# Side-chain substitutions in a minibinder for FliN

The target is the flagellar motor switch protein FliN from Hyphomicrobiales.

Target sequence: MGHGMSFADVEEETVAEVTPNLDVIMNIPVTMQVVLGSTVMPVANLMKLGRGAVVKLDTNISDPVDLIVNGRIVARGEVVVLENEESRFGITLTEIVAPTARQPRAKGA

Starting binder sequence: NNDDEEDDREILRFARREARKVVRRMKRKYPGIKASISIDKTEDGWYFEEEVEDEDGNWYYFEFIFEESIDLLIMLVLYYLYLSQ

The two are predicted to dock like this:
């Protein structure tokens, strides 16, 4: 603060250069998670699960899986096996999804 | 403190600029719609609101408060990715 008015080296253009920009955001690392499906159960049933238990999901093997970034679905795709890459899982994207879940709004009120 | 407030104003200015790019892209991709995005910093966090009116006059909205500005900025990037289909 005592040097604030004498910071001639920090001009308006310099301040603009430290402003967040798209390049900064594009370099932020994110984690993509894959959701194969889900199931709904009472807490009592959850407490009964042990090793070897089978949990039936709400999806079929042919259903698209959801790809999640930062808590939001961003895409859907199909699970594939990358055989020439140590049999790793991959996802072939089939759909890109809007990140906003719009709701209808009543007109006039 | 003053540094936090200045950072917030810079972030807000940037987010609003990116949101305008999203709206412009959306209208180009879907010329028949009307859309707007509003972004503000509030006491509860970073407010985002989107309003869309389709060609039939049906109105839709989405609103959310992000605790962290980075989550708002990532959502804007994801939105632009979606529109780049």
């Amino acid at each position: 603060m005592g040097h604030g008015m004498s910071f001639a080296d920090v001009e308006e253009e310099t301040v603009a250069e430290v402003t967040p920009n798209l390049d900064v955001i594009m370099n932020i690392p994110v984690t993509m998670q894959v959701v194969l499906g889900s199931t709904v159960m009472p807490v009592a049933n959850l407490m009964k699960l042990g090793r070897g238990a089978v949990v039936k999901l709400d999806t079929n093997i042919s259903d698209p899986v959801d790809l999640i970034v930062n808590g939001r679905i961003v895409a859907r795709g199909e699970v594939v096996v990358l055989e020439n890459e140590e049999s790793r899982f991959g996802i072939t994207l089939t759909e890109i999804v809007a990140p906003t879940a719009r709701q209808p709004r009543a007109k006039g009120a | 403190n003053n540094d936090d407030e200045e950072d917030d104003r810079e972030i807000l200015r940037f987010a609003r600029r990116e949101a305008r790019k999203v709206v412009r892209r959306m209208k180009r991709k879907y010329p028949g719609i009307k859309a707007s995005i509003s972004i503000d910093k509030t006491e509860d966090g970073w407010y985002f609101e989107e309003e869309v009116e389709d060609e039939d006059g049906n109105w839709y909205y989405f609103e959310f408060i992000f605790e962290e500005s980075i989550d708002l900025l990532i959502m804007l990037v994801l939105y632009y990715l979606y529109l780049s289909q």

All structures and binding effects here are computed, with nothing measured experimentally.

1. What does E49R/F62L do to the starting design? Binder E49 forms a salt bridge with target R105, and F62 rests against target T100 and A101. The variant scores below the start, which remains the incumbent. It cannot be placed reliably on the target, so repulsion between the new arginine and R105 is only a possible cause.

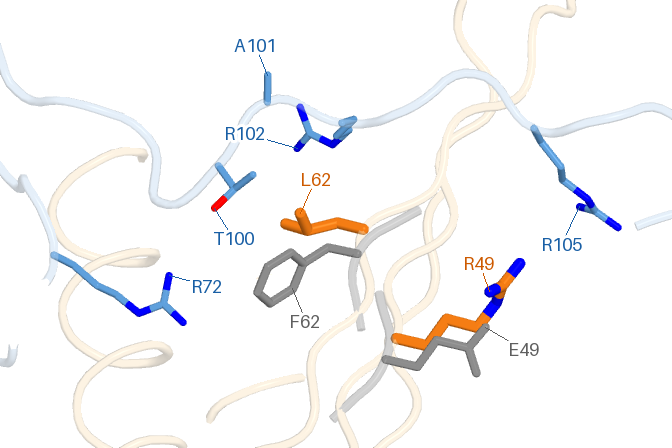
E49R/F62L near target R72, T100, A101, R102 and R105, with old side chains gray, new ones orange and target residues blue. Only one of the repeated predictions is pictured each time, with dashes for its possible hydrogen bonds; some don't hold up in repeat predictions, and the text doesn't count them.

2. How does Y61F/Y79T fare? Binder Y61 hydrogen-bonds to target Q103 and lies along Q103 to R105, while Y79 touches target P99 and T100 and hydrogen-bonds to R102. Predicted binding is reduced. Both tyrosine hydroxyls and one ring are gone, but the modelled complex is too uncertain to show which loss matters.

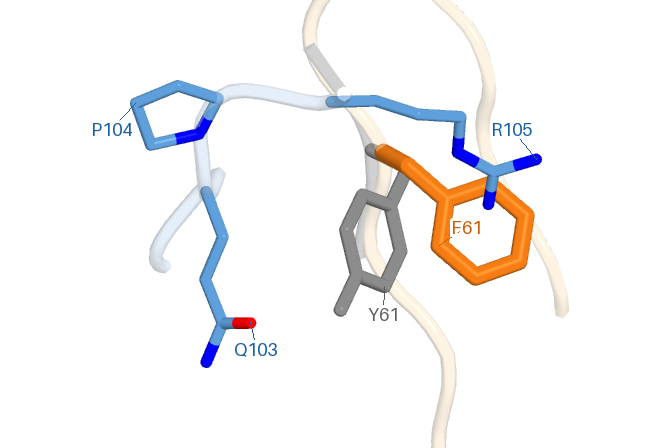
Y61F laid onto the earlier design's pose, with target Q103, P104 and R105.

3. What follows from W59V/D71L? Binder W59 meets target R105 through packing and a backbone hydrogen bond, and D71 hydrogen-bonds to target N70. The variant is far inferior by the score. No dependable binding geometry emerges, though valine has much less surface than tryptophan and leucine cannot replace aspartate's hydrogen bond.

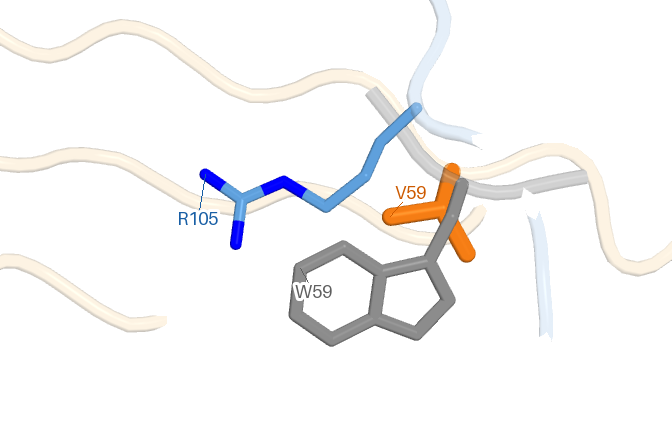
W59V laid onto the earlier design's pose, with target R105.

4. Does E51I/Y82L change the ranking? Binder E51 pairs with the charge of target R105, and Y82 covers target I96, V97 and A98. Predicted affinity is lower. Losing the charge or the broad ring could be responsible, but there is no trustworthy pose to consult.

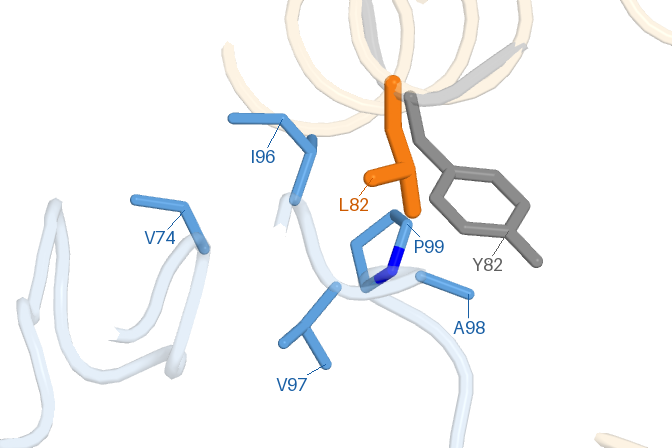
Y82L laid onto the earlier design's pose, with target V74 and I96 to P99.

5. What about E51S alone, at the same binder glutamate that bridges to target R105? Predicted binding is essentially unchanged, and the start stays the incumbent. Serine only grazes R105, suggesting that this salt bridge is dispensable, perhaps because binder E49 also pairs with that arginine.

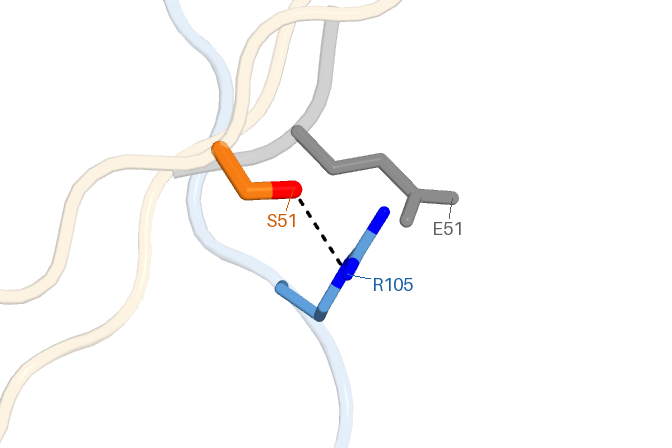
E51S beside target R105.

6. How does the binder's second helix respond to I74M/Y79V? I74 touches target N70, while Y79 meets target P99, T100 and R102. The variant scores about level with the incumbent and is not kept. M74 adds contact with target V30, whereas V79 retains only P99. A gain may offset a loss, or both changes may matter little.

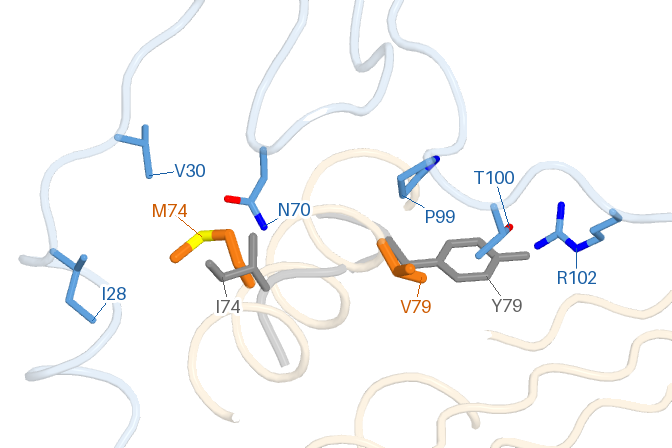
I74M/Y79V with target I28, V30, N70, P99, T100 and R102.

7. What is the effect of L78W/Q85L? Binder L78 sits against target V69, V74 and P99, and Q85 against target I96. Predicted affinity stays about the same, so the incumbent stands. W78 trades V69 for target V97 and A98, and L85 still meets I96. Binder I74 and V77 lose contacts, which may cancel any benefit of the larger ring.

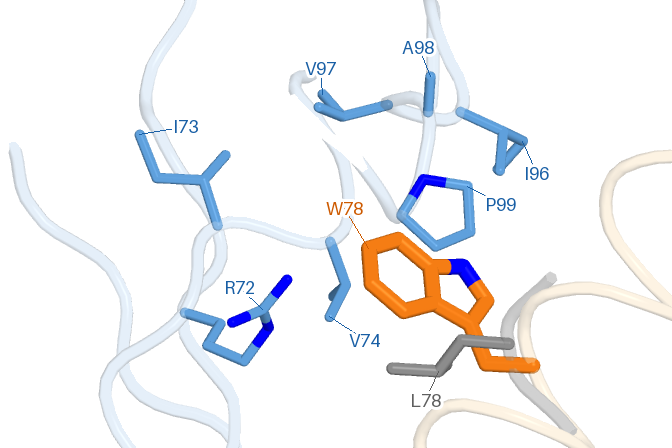
L78W with target R72 to V74 and I96 to P99, the old binder laid onto the new pose.

8. Where does F62H rank? This phenylalanine, on the binder's third strand, contacts target T100 and A101. The variant scores above the start and becomes the incumbent. The pose shifts: H62 keeps T100, binder F48 and E50 lose it, and the second helix gains contacts with target V30, R72 and P99. A smaller, polar ring may let the binder settle more comfortably against the target loop.

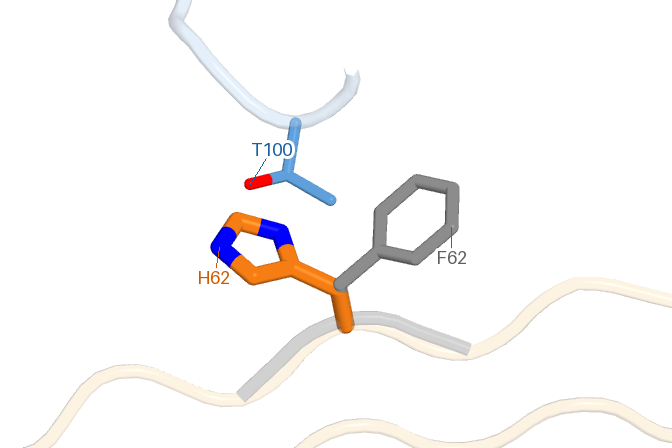
F62H with target T100, the old binder laid onto the new pose.

9. What happens when Y60E/F64E is added? In the incumbent, binder Y60 has no consistent partner, and F64 leans on target R72. The pair is predicted to stabilize the complex and is carried forward. In another shift of pose, E60 forms a salt bridge with target R102 and touches Q103, while E64 bridges to R72. Matching acids to arginines probably helps, though neither substitution can be credited separately.

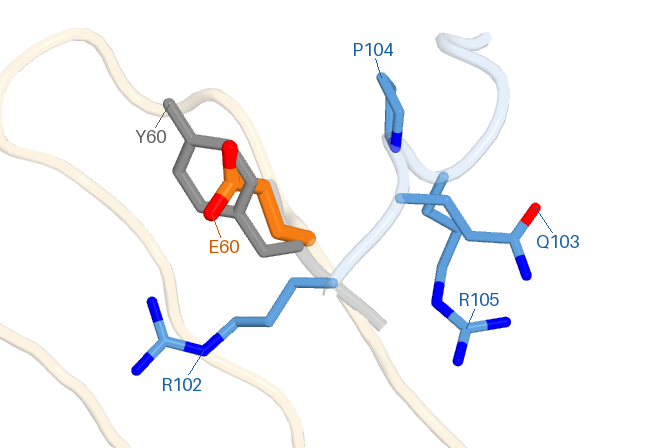
Y60E with target R102 to R105, the old binder laid onto the new pose.

10. How does Y61Q/I74T compare? Binder Y61 pairs its backbone with target Q103 and lies along Q103 to R105, while I74 touches target N70. Predicted affinity is much lower. Q61 keeps the backbone bond but nestles against R105 alone, T74 still reaches N70, and binder H62 loses a hydrogen bond to target A101. Reduced nonpolar surface at either site may be the cost.

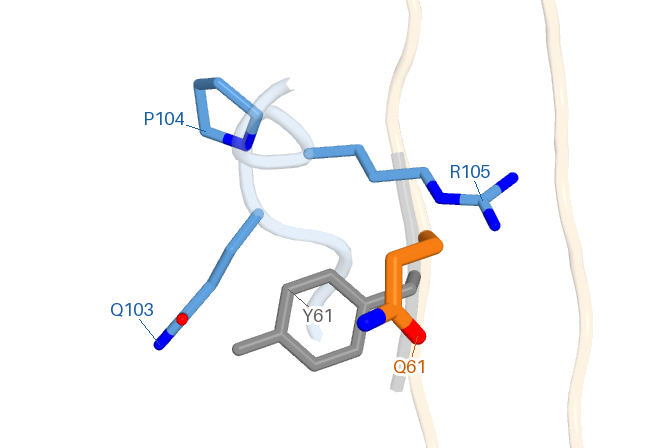
Y61Q alongside target Q103, P104 and R105.

11. What comes of R17I/I74N? Binder R17, in the first helix, makes no lasting target contact, whereas I74 meets target N70. This variant scores far below the incumbent. I17 also lacks a partner, N74 hardly reaches N70, and binder L78 exchanges target P99 for V69. Polarity at position 74 is a plausible cause, although an effect of R17I cannot be excluded.

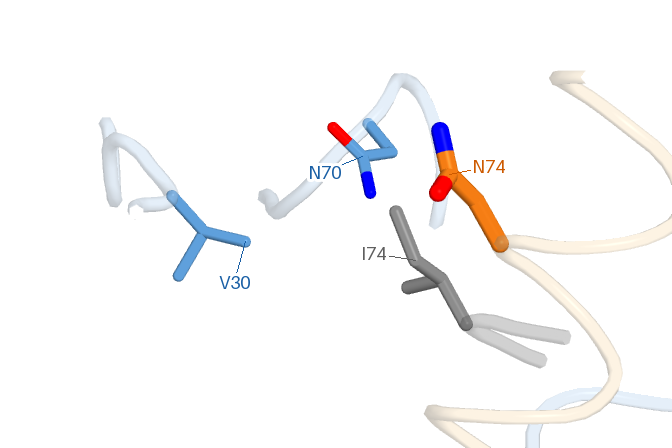
I74N near target V30 and N70.

12. Does E51Q/Y61T alter predicted binding? Binder E51 bridges to target R105, and Y61 runs along target Q103 to R105. The pair is predicted to destabilize the complex severely. Neither new residue holds a contact, the binder moves, and its E49 and E50 lose their salt bridges too. Since E51S was tolerated earlier, suspicion falls on the missing tyrosine, without proof.

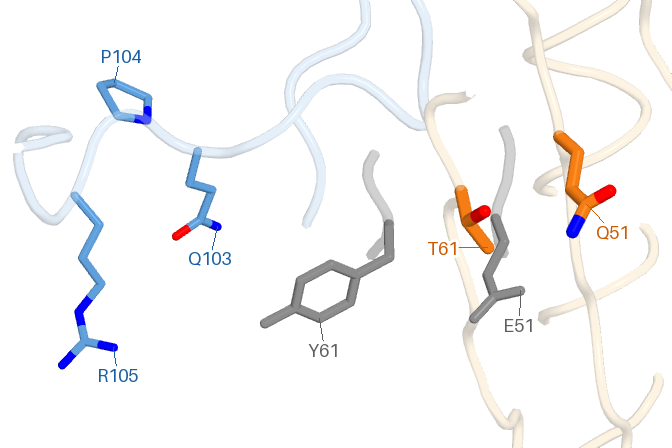
E51Q/Y61T with target Q103, P104 and R105.

13. What does H62V do? Binder H62 now touches target T100 to R102 and hydrogen-bonds to the A101 backbone. The variant is inferior by the score. Valine keeps T100 and R102 but loses A101, and binder W59 loses its backbone bond to target R105. The site seems to reward histidine's hydrogen bonding, which valine's side chain cannot supply.

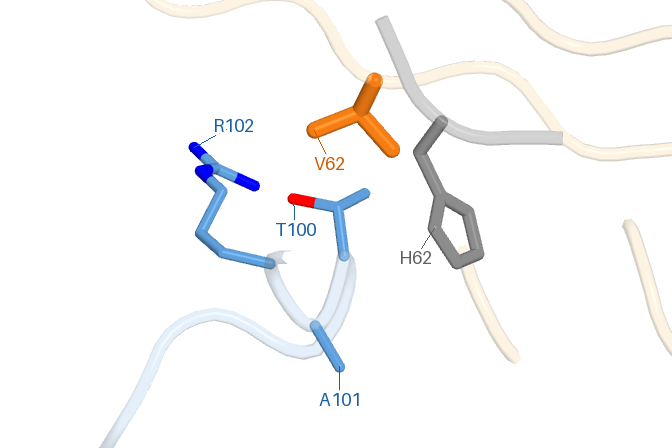
H62V beside target T100, A101 and R102.

14. How does L78V fare, shortening a binder side chain that contacts target R72, V74 and P99? Predicted binding hardly moves, and the substitution is set aside. V78 touches only V74, but binder I74 gains target V69 and Q85 gains a hydrogen bond to the target's I96 backbone, which may compensate.

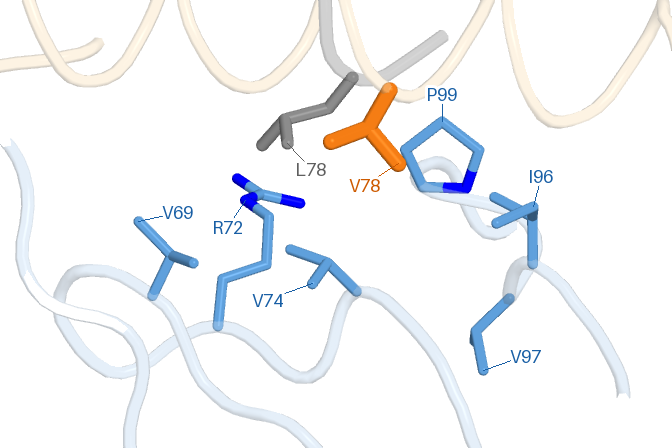
L78V among target V69, R72, V74, I96, V97 and P99.

15. Where does Y61Q/E64Q land? Binder Y61 lines target Q103 to R105, and E64 pairs with target R72. Predicted binding is sharply reduced. The variant's placement is too uncertain to interpret, but it gives up both a ring and a charge on the third strand, and either could matter.

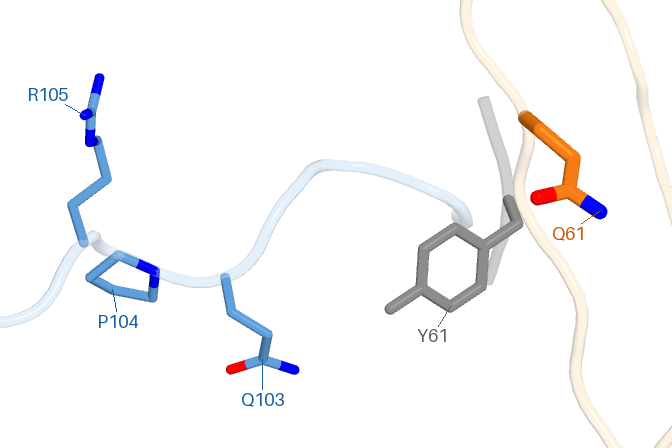
Y61Q with target Q103, P104 and R105.

16. What does D7L/L78V bring? Binder D7, in the first helix, has no regular target partner, while L78 meets target R72, V74 and P99. The variant is superior by the score and becomes the incumbent. L7 merely brushes target V24 and I25, and V78 keeps V74, but a shifted pose brings binder I11 onto target I28 and F14 onto target M26. Because L78V alone was neutral, D7L appears to make the difference, possibly in concert with it. Removing a charge may help the helix approach this nonpolar patch.

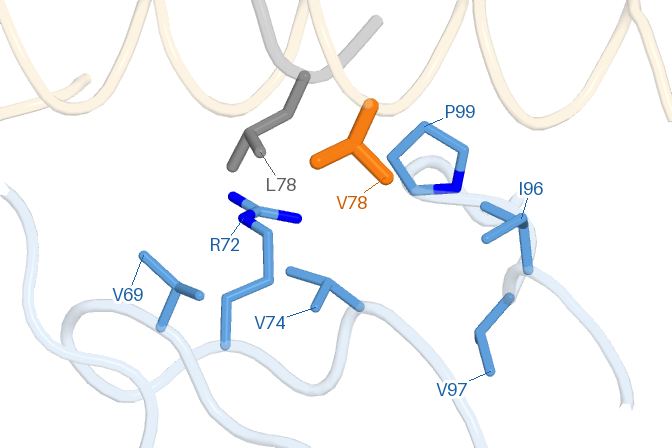
L78V with target V69, R72, V74, I96, V97 and P99.

17. How does I74L/Y82I compare? Binder I74 now sits against target V30 and V69, and Y82 spans target I96 to P99. Predicted affinity is far lower, so the incumbent stays. As the pose shifts, L74 only skims V69, I82 retains just I96 and P99, and binder E60 loses its salt bridge to target R102. Both replacements are hydrophobic, so shape probably matters at one or both sites.

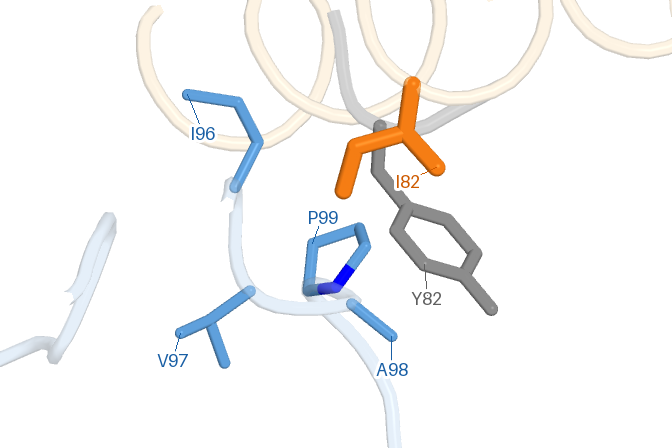
Y82I beside target I96, V97, A98 and P99.

The best design carries D7L/Y60E/F62H/F64E/L78V. It scores far above the start, and its interface is predicted with confidence.

Final binder sequence: NNDDEELDREILRFARREARKVVRRMKRKYPGIKASISIDKTEDGWYFEEEVEDEDGNWEYHEEIFEESIDLLIMLVVYYLYLSQ

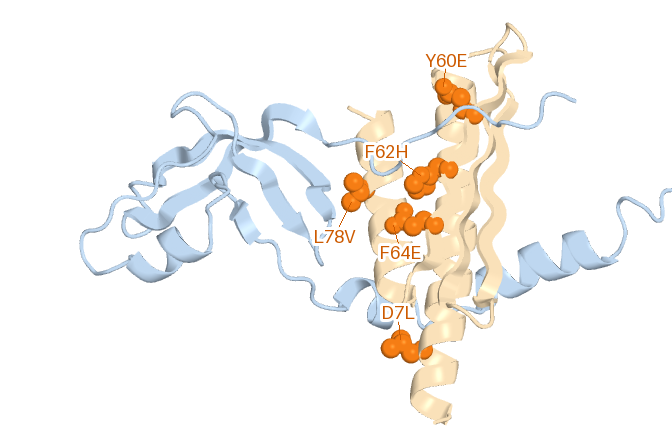
The whole final complex, with the target pale blue, the binder pale orange and side chains that differ from the start as orange spheres.

Along the target's T100 to R105 loop, the predictions favor a binder strand that combines rings with acids. That means tyrosine at 61 to lie along the loop, histidine at 62 to hydrogen-bond with its backbone, and glutamates at 60 and 64, introduced together, to pair with target R102 and R72.

On the binder's helices, they favor well-fitted nonpolar surface: leucine at 7, with I11 and F14, facing target L22 to I28; isoleucine at 74 against target V30 and V69; and tyrosine at 82 across target I96 to P99. Binder position 78 accepts leucine or valine, and position 51 tolerates serine in the starting design.

The predictions argue against valine at binder position 62. With less certainty, because the substitutions came in pairs, they also disfavor replacing Y61, putting a polar residue at 74, removing the rings at 59 and 82, and giving up the acids at 49, 64 and 71.